Client: The target is a DUF4440 domain-containing protein from Gammaproteobacteria.

Target sequence: MDILIEQEKALHQPGVRKNGEEIHRLLHPEFVEVGKSGVTYNFEDMLKNMEQEPDTQPPVHSQDFVCMTLKPSVQMLLYKTALINEQGEYFDHAKRSSIWMFTGEGWQLVYHQGTLCEAFEVTQ

Starting binder: VSDDDLSPEEAQYILLLLAIHDRASERLDDPSVSARQRRRYERVRERIRELARSPPNPDPAEALAELRRIERQLD

Here is the predicted structure of the unmutated complex.
Amino acid sequence: MDILIEQEKALHQPGVRKNGEEIHRLLHPEFVEVGKSGVTYNFEDMLKNMEQEPDTQPPVHSQDFVCMTLKPSVQMLLYKTALINEQGEYFDHAKRSSIWMFTGEGWQLVYHQGTLCEAFEVTQ
Amino acid sequence: VSDDDLSPEEAQYILLLLAIHDRASERLDDPSVSARQRRRYERVRERIRELARSPPNPDPAEALAELRRIERQLD
């Protein structure tokens, strides 16, 4: 499911996150996210938050993608992330889940959840 | 309409679209691919990305036939 992994990683990029046209293409209008803090965000909340993100956001590392086919038009991604500080150190390790739907607008993200976890071995 | 209302052809289209992209990506992970092969496999991925963000051809047989023509470019 590399195309869905590509779209997931695109959503980590500041250029995409600040591009409302790309966000409307990639996120389902009924999108919901539960953040690492336990706060729930809808589509509108995510647009506002992404527009307000500081330019100095740490880069995101991602690894260990697993794709579960719930049905052909509904794919679930499971993976791990960590942020990278200016010294190249990993922090804020999380396990993540995403549900992508194939719609008339293409593959759109309908659900995302991140959960903080213990540090894991980073692989490339 | 039932919750499992995808026709066999619609399901096949969606799964084949994902599979072609995966296969092209796997080919591109091989460091020995020539520049010509690399351009061909990249064109396949780009074409699949375009299809993935557009409504499918409403004729399922034609939609699948298009995907199979693209798939043959990986040969």
């Amino acid at each position: 499911m590399d195309i869905l992994i590509e779209q997931e990683k695109a959503l980590h990029q500041p250029g995409v996150r600040k591009n409302g046209e790309e966000i409307h293409r990639l996120l389902h209008p009924e999108f919901v996210e539960v953040g690492k803090s336990g706060v729930t965000y809808n589509f509108e909340d995510m647009l506002k938050n992404m527009e307000q993100e500081p330019d100095t956001q740490p880069p995101v590392h991602s690894q260990d993608f697993v794709c579960m086919t719930l049905k052909p038009s509904v794919q679930m991604l499971l993976y791990k992330t960590a942020l990278i500080n200016e010294q190249g150190e990993y922090f804020d390790h999380a396990k993540r889940s995403s549900i992508w739907m194939f719609t008339g607008e293409g593959w759109q993200l309908v659900y995302h959840q991140g959960t903080l976890c213990e540090a894991f071995e980073v692989t490339q | 309409v039932s919750d499992d209302d995808l026709s066999p052809e619609e399901a096949q289209y969606i799964l084949l679209l994902l599979a072609i992209h995966d296969r092209a990506s796997e080919r591109l992970d091989d460091p020995s691919v020539s520049a010509r092969q690399r351009r061909r496999y990249e064109r396949v991925r780009e074409r699949i990305r375009e299809l993935a963000r557009s409504p499918p051809n409403p004729d399922p047989a034609e939609a699948l036939a298009e995907l199979r023509r693209i798939e043959r470019q990986l040969d």

Consultant: Every structure and every effect on binding here is a computed prediction, not a measurement.

Client: True or false: with H21Y, the binder no longer binds as well as the starting design.

Consultant: True, it is predicted to bind less well. In the binder's first helix, H21 lies against target D2 and I3 and hydrogen-bonds to E6. The larger tyrosine may not reproduce that bond, and the variant has no reliable placement.

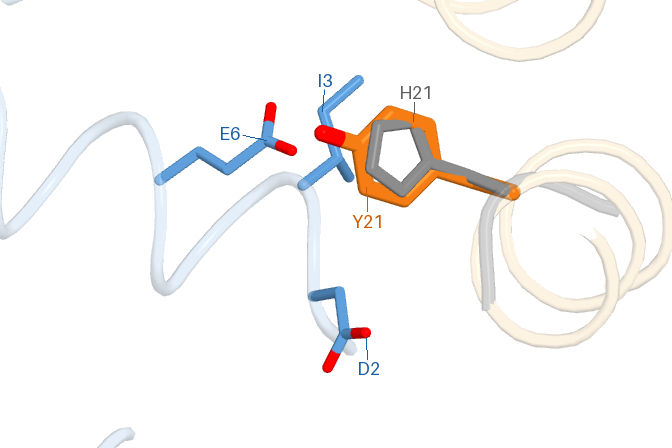
H21Y overlaid on the parent's pose near target D2, I3 and E6, with the old side chain gray, the new one orange and target residues blue. Dashes in these pictures mark polar contacts in a single prediction; the discussion ignores those that don't recur across predictions.

Client: In brief, what is the expected effect of I48K?

Consultant: It is expected to diminish binding, and the docking becomes uncertain. I48, in the second helix, only grazes target I3, so the cost may come from putting a charge where the binder's own packing needs a hydrophobic residue.

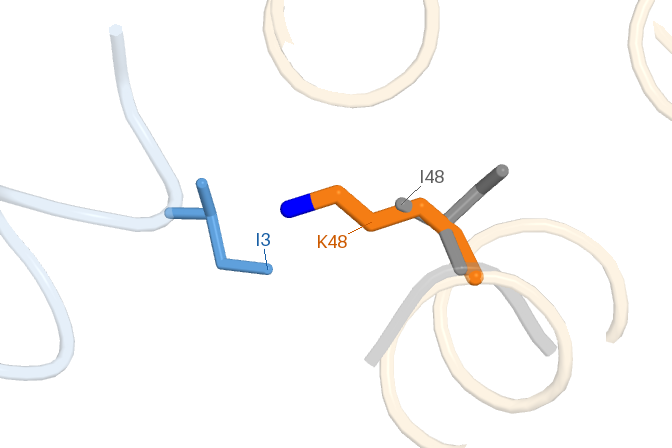
I48K overlaid on the parent's pose near target I3.

Client: Would L6F tighten or loosen the grip?

Consultant: Loosen it, by prediction. L6, in the binder's opening loop, rests on target P72. No dependable complex emerges with phenylalanine, whose rigid ring may fit less readily than leucine.

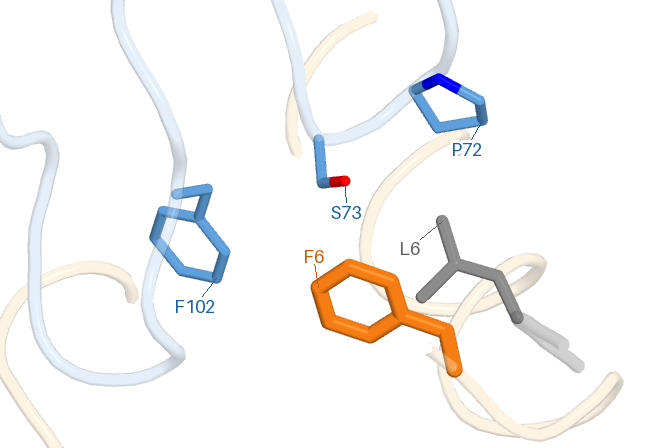
L6F with target P72, S73 and F102.

Client: True or false: I14A weakens binding.

Consultant: False; predicted binding improves, and this variant becomes the parent. In the first helix, I14 contacts target P72, S73, F102 and W107. Alanine keeps the aromatic contacts and gains a backbone hydrogen bond to W107, suggesting that a smaller side chain lets the helix settle closer.

Elsewhere, binder D3 forms a salt bridge with target K71, Y13 meets F102, and A52 bonds backbone to backbone with W107. Binder A11's packing against P72 and S25's bond to D2 are lost.

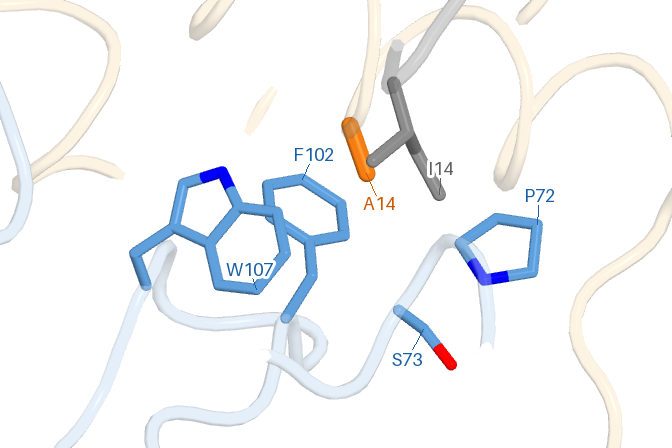
I14A with target P72, S73, F102 and W107.

Client: What should I expect from H21F on this parent?

Consultant: A large drop in predicted binding, with no trustworthy pose. Phenylalanine cannot make histidine's hydrogen bond to target E6, and in this setting nothing seems to compensate.

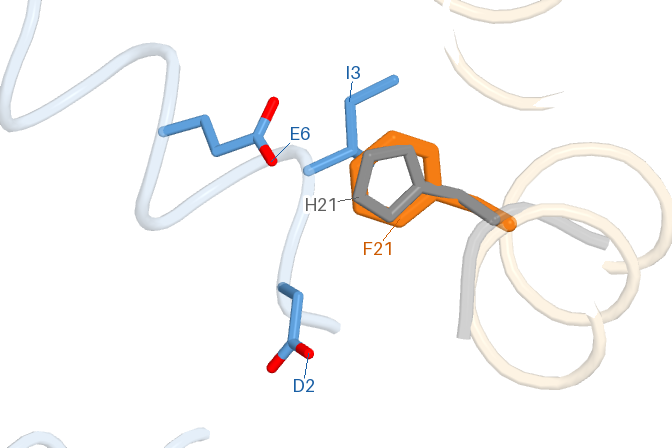
H21F overlaid on the parent's pose near target D2, I3 and E6.

Client: Does P55R tighten or loosen the hold?

Consultant: It loosens the modelled hold greatly, leaving the placement unresolved. P55, in the loop after the second helix, leans on target E105. Arginine might seem a good partner for that acid, but proline's rigidity probably matters more.

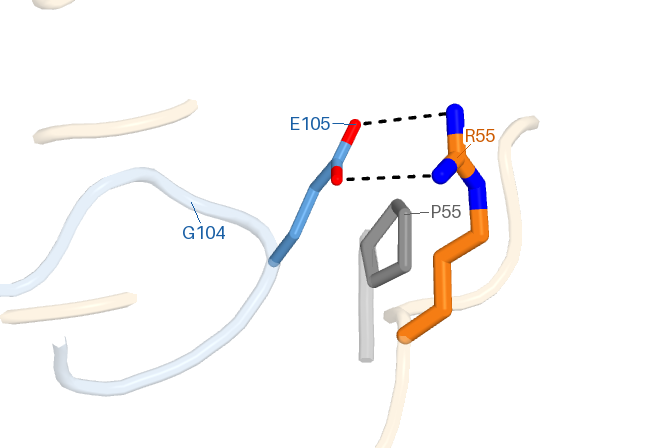
P55R with target G104 and E105.

Client: True or false: A11L binds less well than the parent.

Consultant: True, far less well in the prediction. A11, in the first helix, only brushes target P72. Leucine could offer more hydrophobic surface, yet yields no credible complex, and the contacts do not explain why.

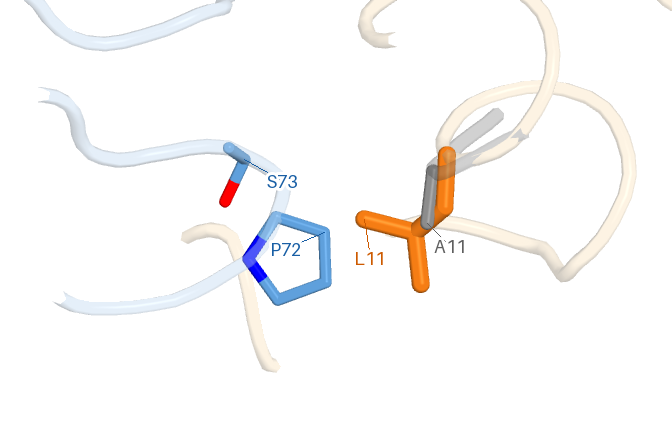
A11L with target P72 and S73.

Client: What is the expected effect of L17K+P55H?

Consultant: Binding is expected to fall sharply, with no settled pose. Binder L17 sits against target F102, and P55 against E105. Charge beside the aromatic ring or a more flexible loop could each be responsible.

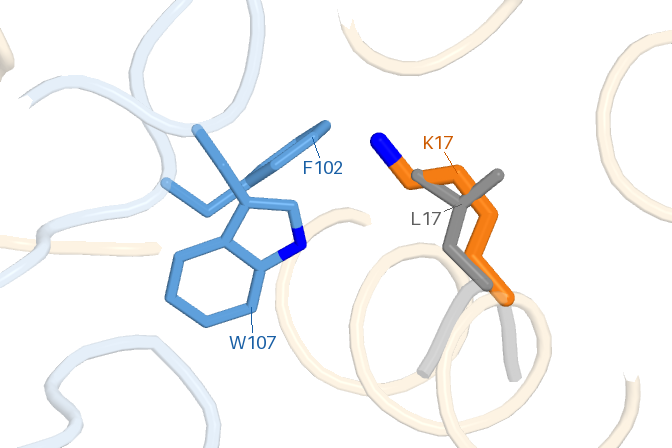
L17K overlaid on the parent's pose near target F102 and W107.

Client: Tighter or looser with L15E?

Consultant: Tighter, as computed, so it joins I14A in the parent. Glutamate lies against target P72 as leucine does, presumably through its carbon stem, while binder R45 regains a salt bridge with target E6. The benefit may therefore be indirect.

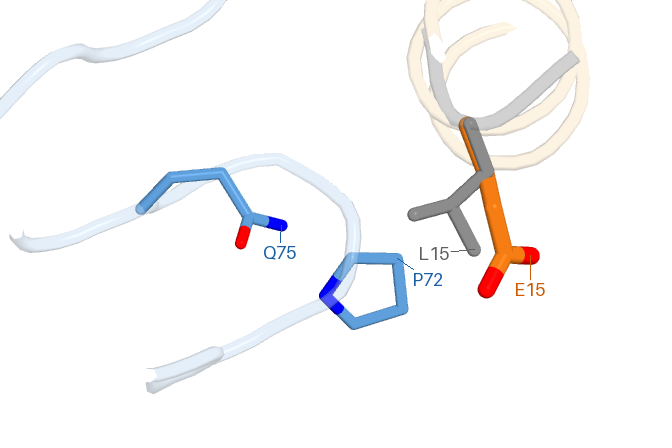
L15E with target P72 and Q75.

Client: True or false: S25A weakens binding.

Consultant: False; predicted binding is about the same, and the parent keeps serine. In this parent, S25 of the first helix hydrogen-bonds to target D2, which alanine merely skims. That bond apparently contributes little.

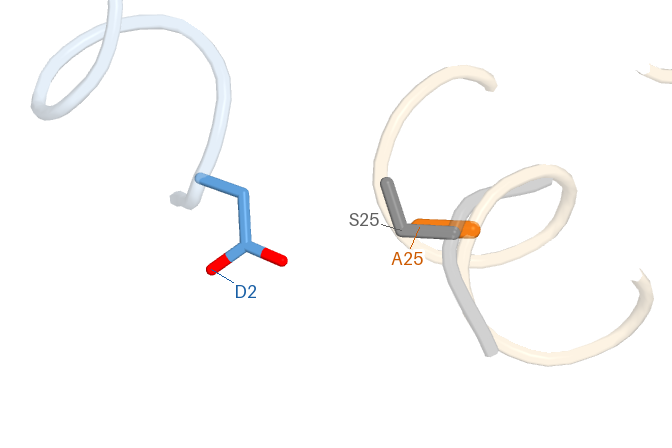
S25A with target D2.

Client: What is the forecast for L6F+P55M?

Consultant: Much weaker predicted binding, without a reliable docking. Binder L6 lightly touches target S73 and F102, while P55 meets E105. Both positions have already suffered from single substitutions, so either could be to blame.

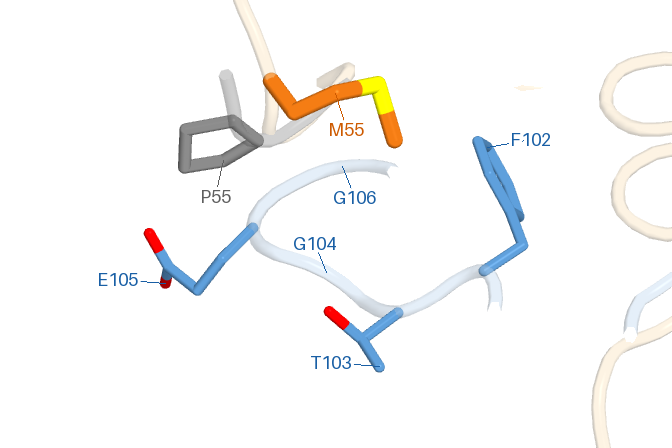
P55M with target F102, T103, G104, E105 and G106.

Client: Would Y13A+L18N tighten or loosen the grip?

Consultant: Loosen it drastically, by prediction, with no convincing pose. In the first helix, Y13 covers target F102, and L18 nestles among M1, L4, Q75 and W107. Removing a ring and making the leucine site polar probably strips away hydrophobic packing, though their shares cannot be separated.

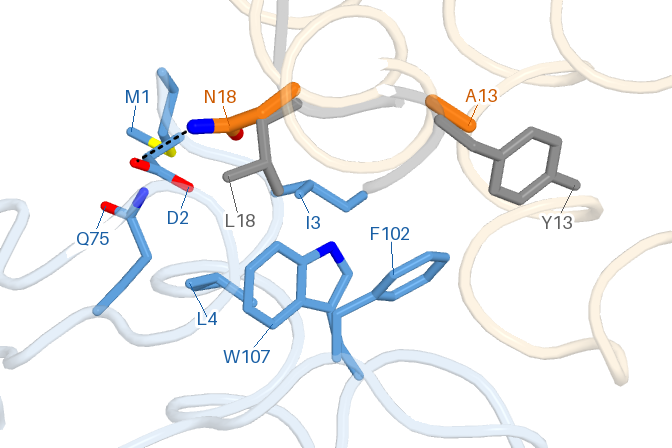
Y13A+L18N with target M1, D2, I3, L4, Q75, F102 and W107.

Client: True or false: D22Y+P56W binds less well than the parent.

Consultant: True, modelled binding declines. Binder D22 contacts target M1 and hydrogen-bonds to the backbone of M1 and D2, despite sharing D2's charge. Tyrosine gives that up for a glancing touch on D2.

In the binder's loop, W56 keeps proline's contact with target F102 and adds packing and a backbone bond with G104. Binder H21 gains packing against E6, but P55 loses E105. The losses seem to outweigh the gains.

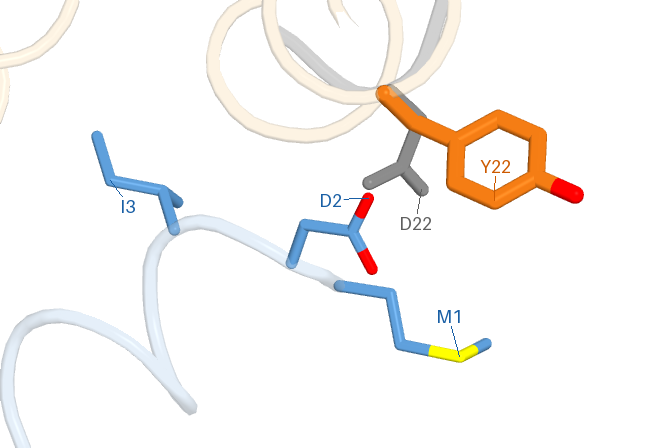
D22Y with target M1, D2 and I3.

Client: What is the expected effect of Y13F?

Consultant: It is expected to diminish binding. The ring still meets target F102, but binder A14's bond to W107 disappears, as do the links from binder H21 and R45 to target E6. The hydroxyl may help position the binder, though the contacts do not show how.

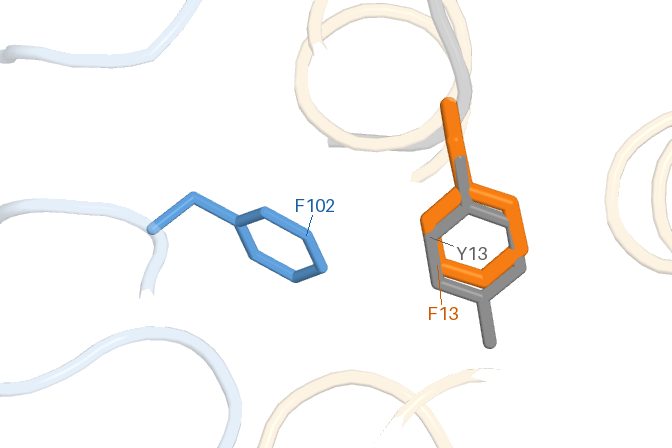
Y13F with target F102.

Client: Does H21F+D22R tighten or loosen the hold?

Consultant: It tightens the predicted hold, and both substitutions enter the parent. Binder F21 gives up the bond to target E6 but spreads across M1, D2 and I3. R22 trades aspartate's backbone bonds and like-charge repulsion for a salt bridge with D2.

Since H21F alone fares badly on an earlier parent, the charge reversal plausibly makes the ring workable, but no variant isolates D22R.

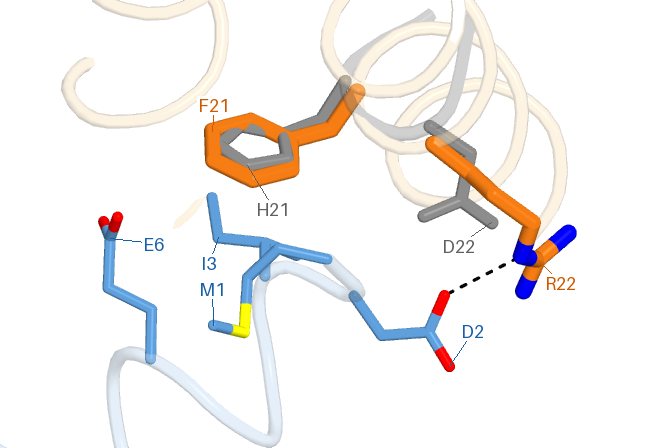
H21F+D22R with target M1, D2, I3 and E6.

Client: True or false: F21L+P55T weakens binding.

Consultant: True, severely, according to the prediction, and the placement becomes uncertain. Leucine may cover target M1, D2 and I3 less well than F21. P55 only grazes target G104 and E105 here, but every variant replacing it does poorly, so the loop is also suspect.

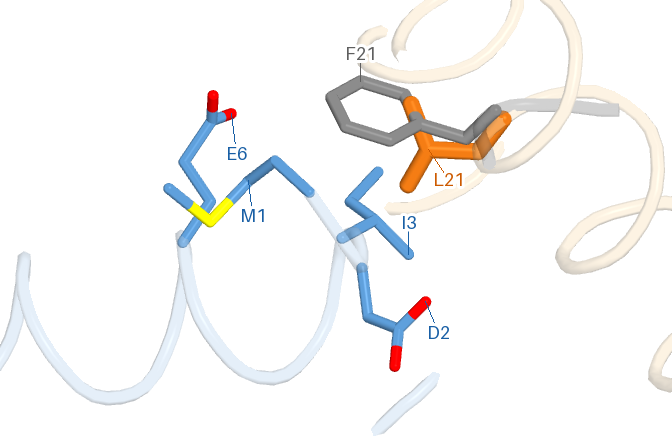
F21L overlaid on the parent's pose near target M1, D2, I3 and E6.

Client: What should I expect from E10D+A11F?

Consultant: Enhanced binding is expected, and both are kept. In the first helix, D10 just brushes target F102, as glutamate does. F11 turns alanine's faint touch into packing against P72 and S73. Binder S54 gains a backbone bond with target E105, while D3 loses contact with M101 and A14 with S73.

A flat ring may suit the target's proline better than leucine does, though the parent differs and neither substitution is isolated.

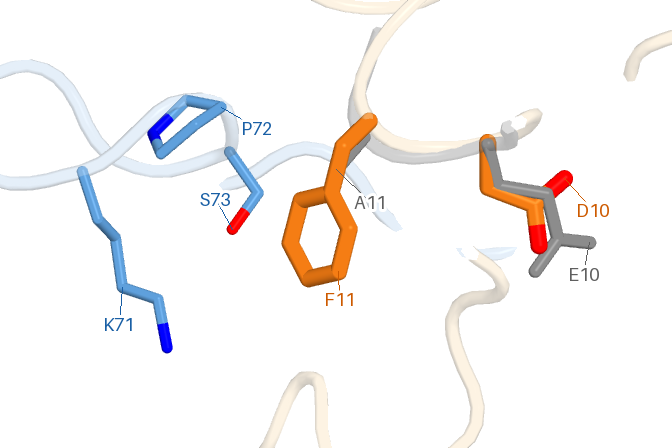
E10D+A11F with target K71, P72 and S73.

Client: Which design is best overall?

Consultant: The one carrying E10D+A11F+I14A+L15E+H21F+D22R, with a confidently modelled interface and far better predicted binding than the start.

Its sequence: VSDDDLSPEDFQYAELLLAIFRRASERLDDPSVSARQRRRYERVRERIRELARSPPNPDPAEALAELRRIERQLD

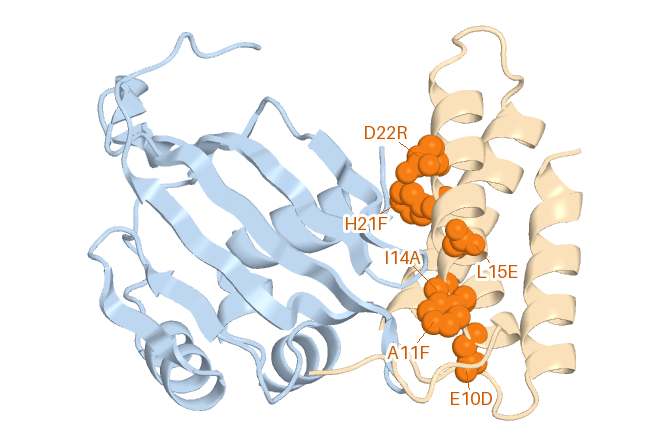
The final complex, with the target pale blue, the binder pale orange and side chains that differ from the start as orange spheres.

Client: What does this target want from a binder?

Consultant: The predictions favor a first helix fitted against target F102 and W107, with a small residue at binder position 14, tyrosine at 13 and hydrophobic leucines at 17 and 18. Beside target P72, they favor glutamate at 15 and phenylalanine at 11, the latter accompanied by D10.

At the target's N-terminus, they favor binder F21 together with a positive R22 facing D2. Further salt bridges join binder D3, R49 and R53 to target K71, E6 and E22 respectively, and the backbone at binder 52 and 54 bonds to target W107 and E105. Binder position 25 tolerates serine or alanine.

They argue against replacing binder P55, removing Y13's hydroxyl, placing phenylalanine at 6, leucine at 11 or lysine at 48, and putting phenylalanine or tyrosine at 21 while 22 remains acidic.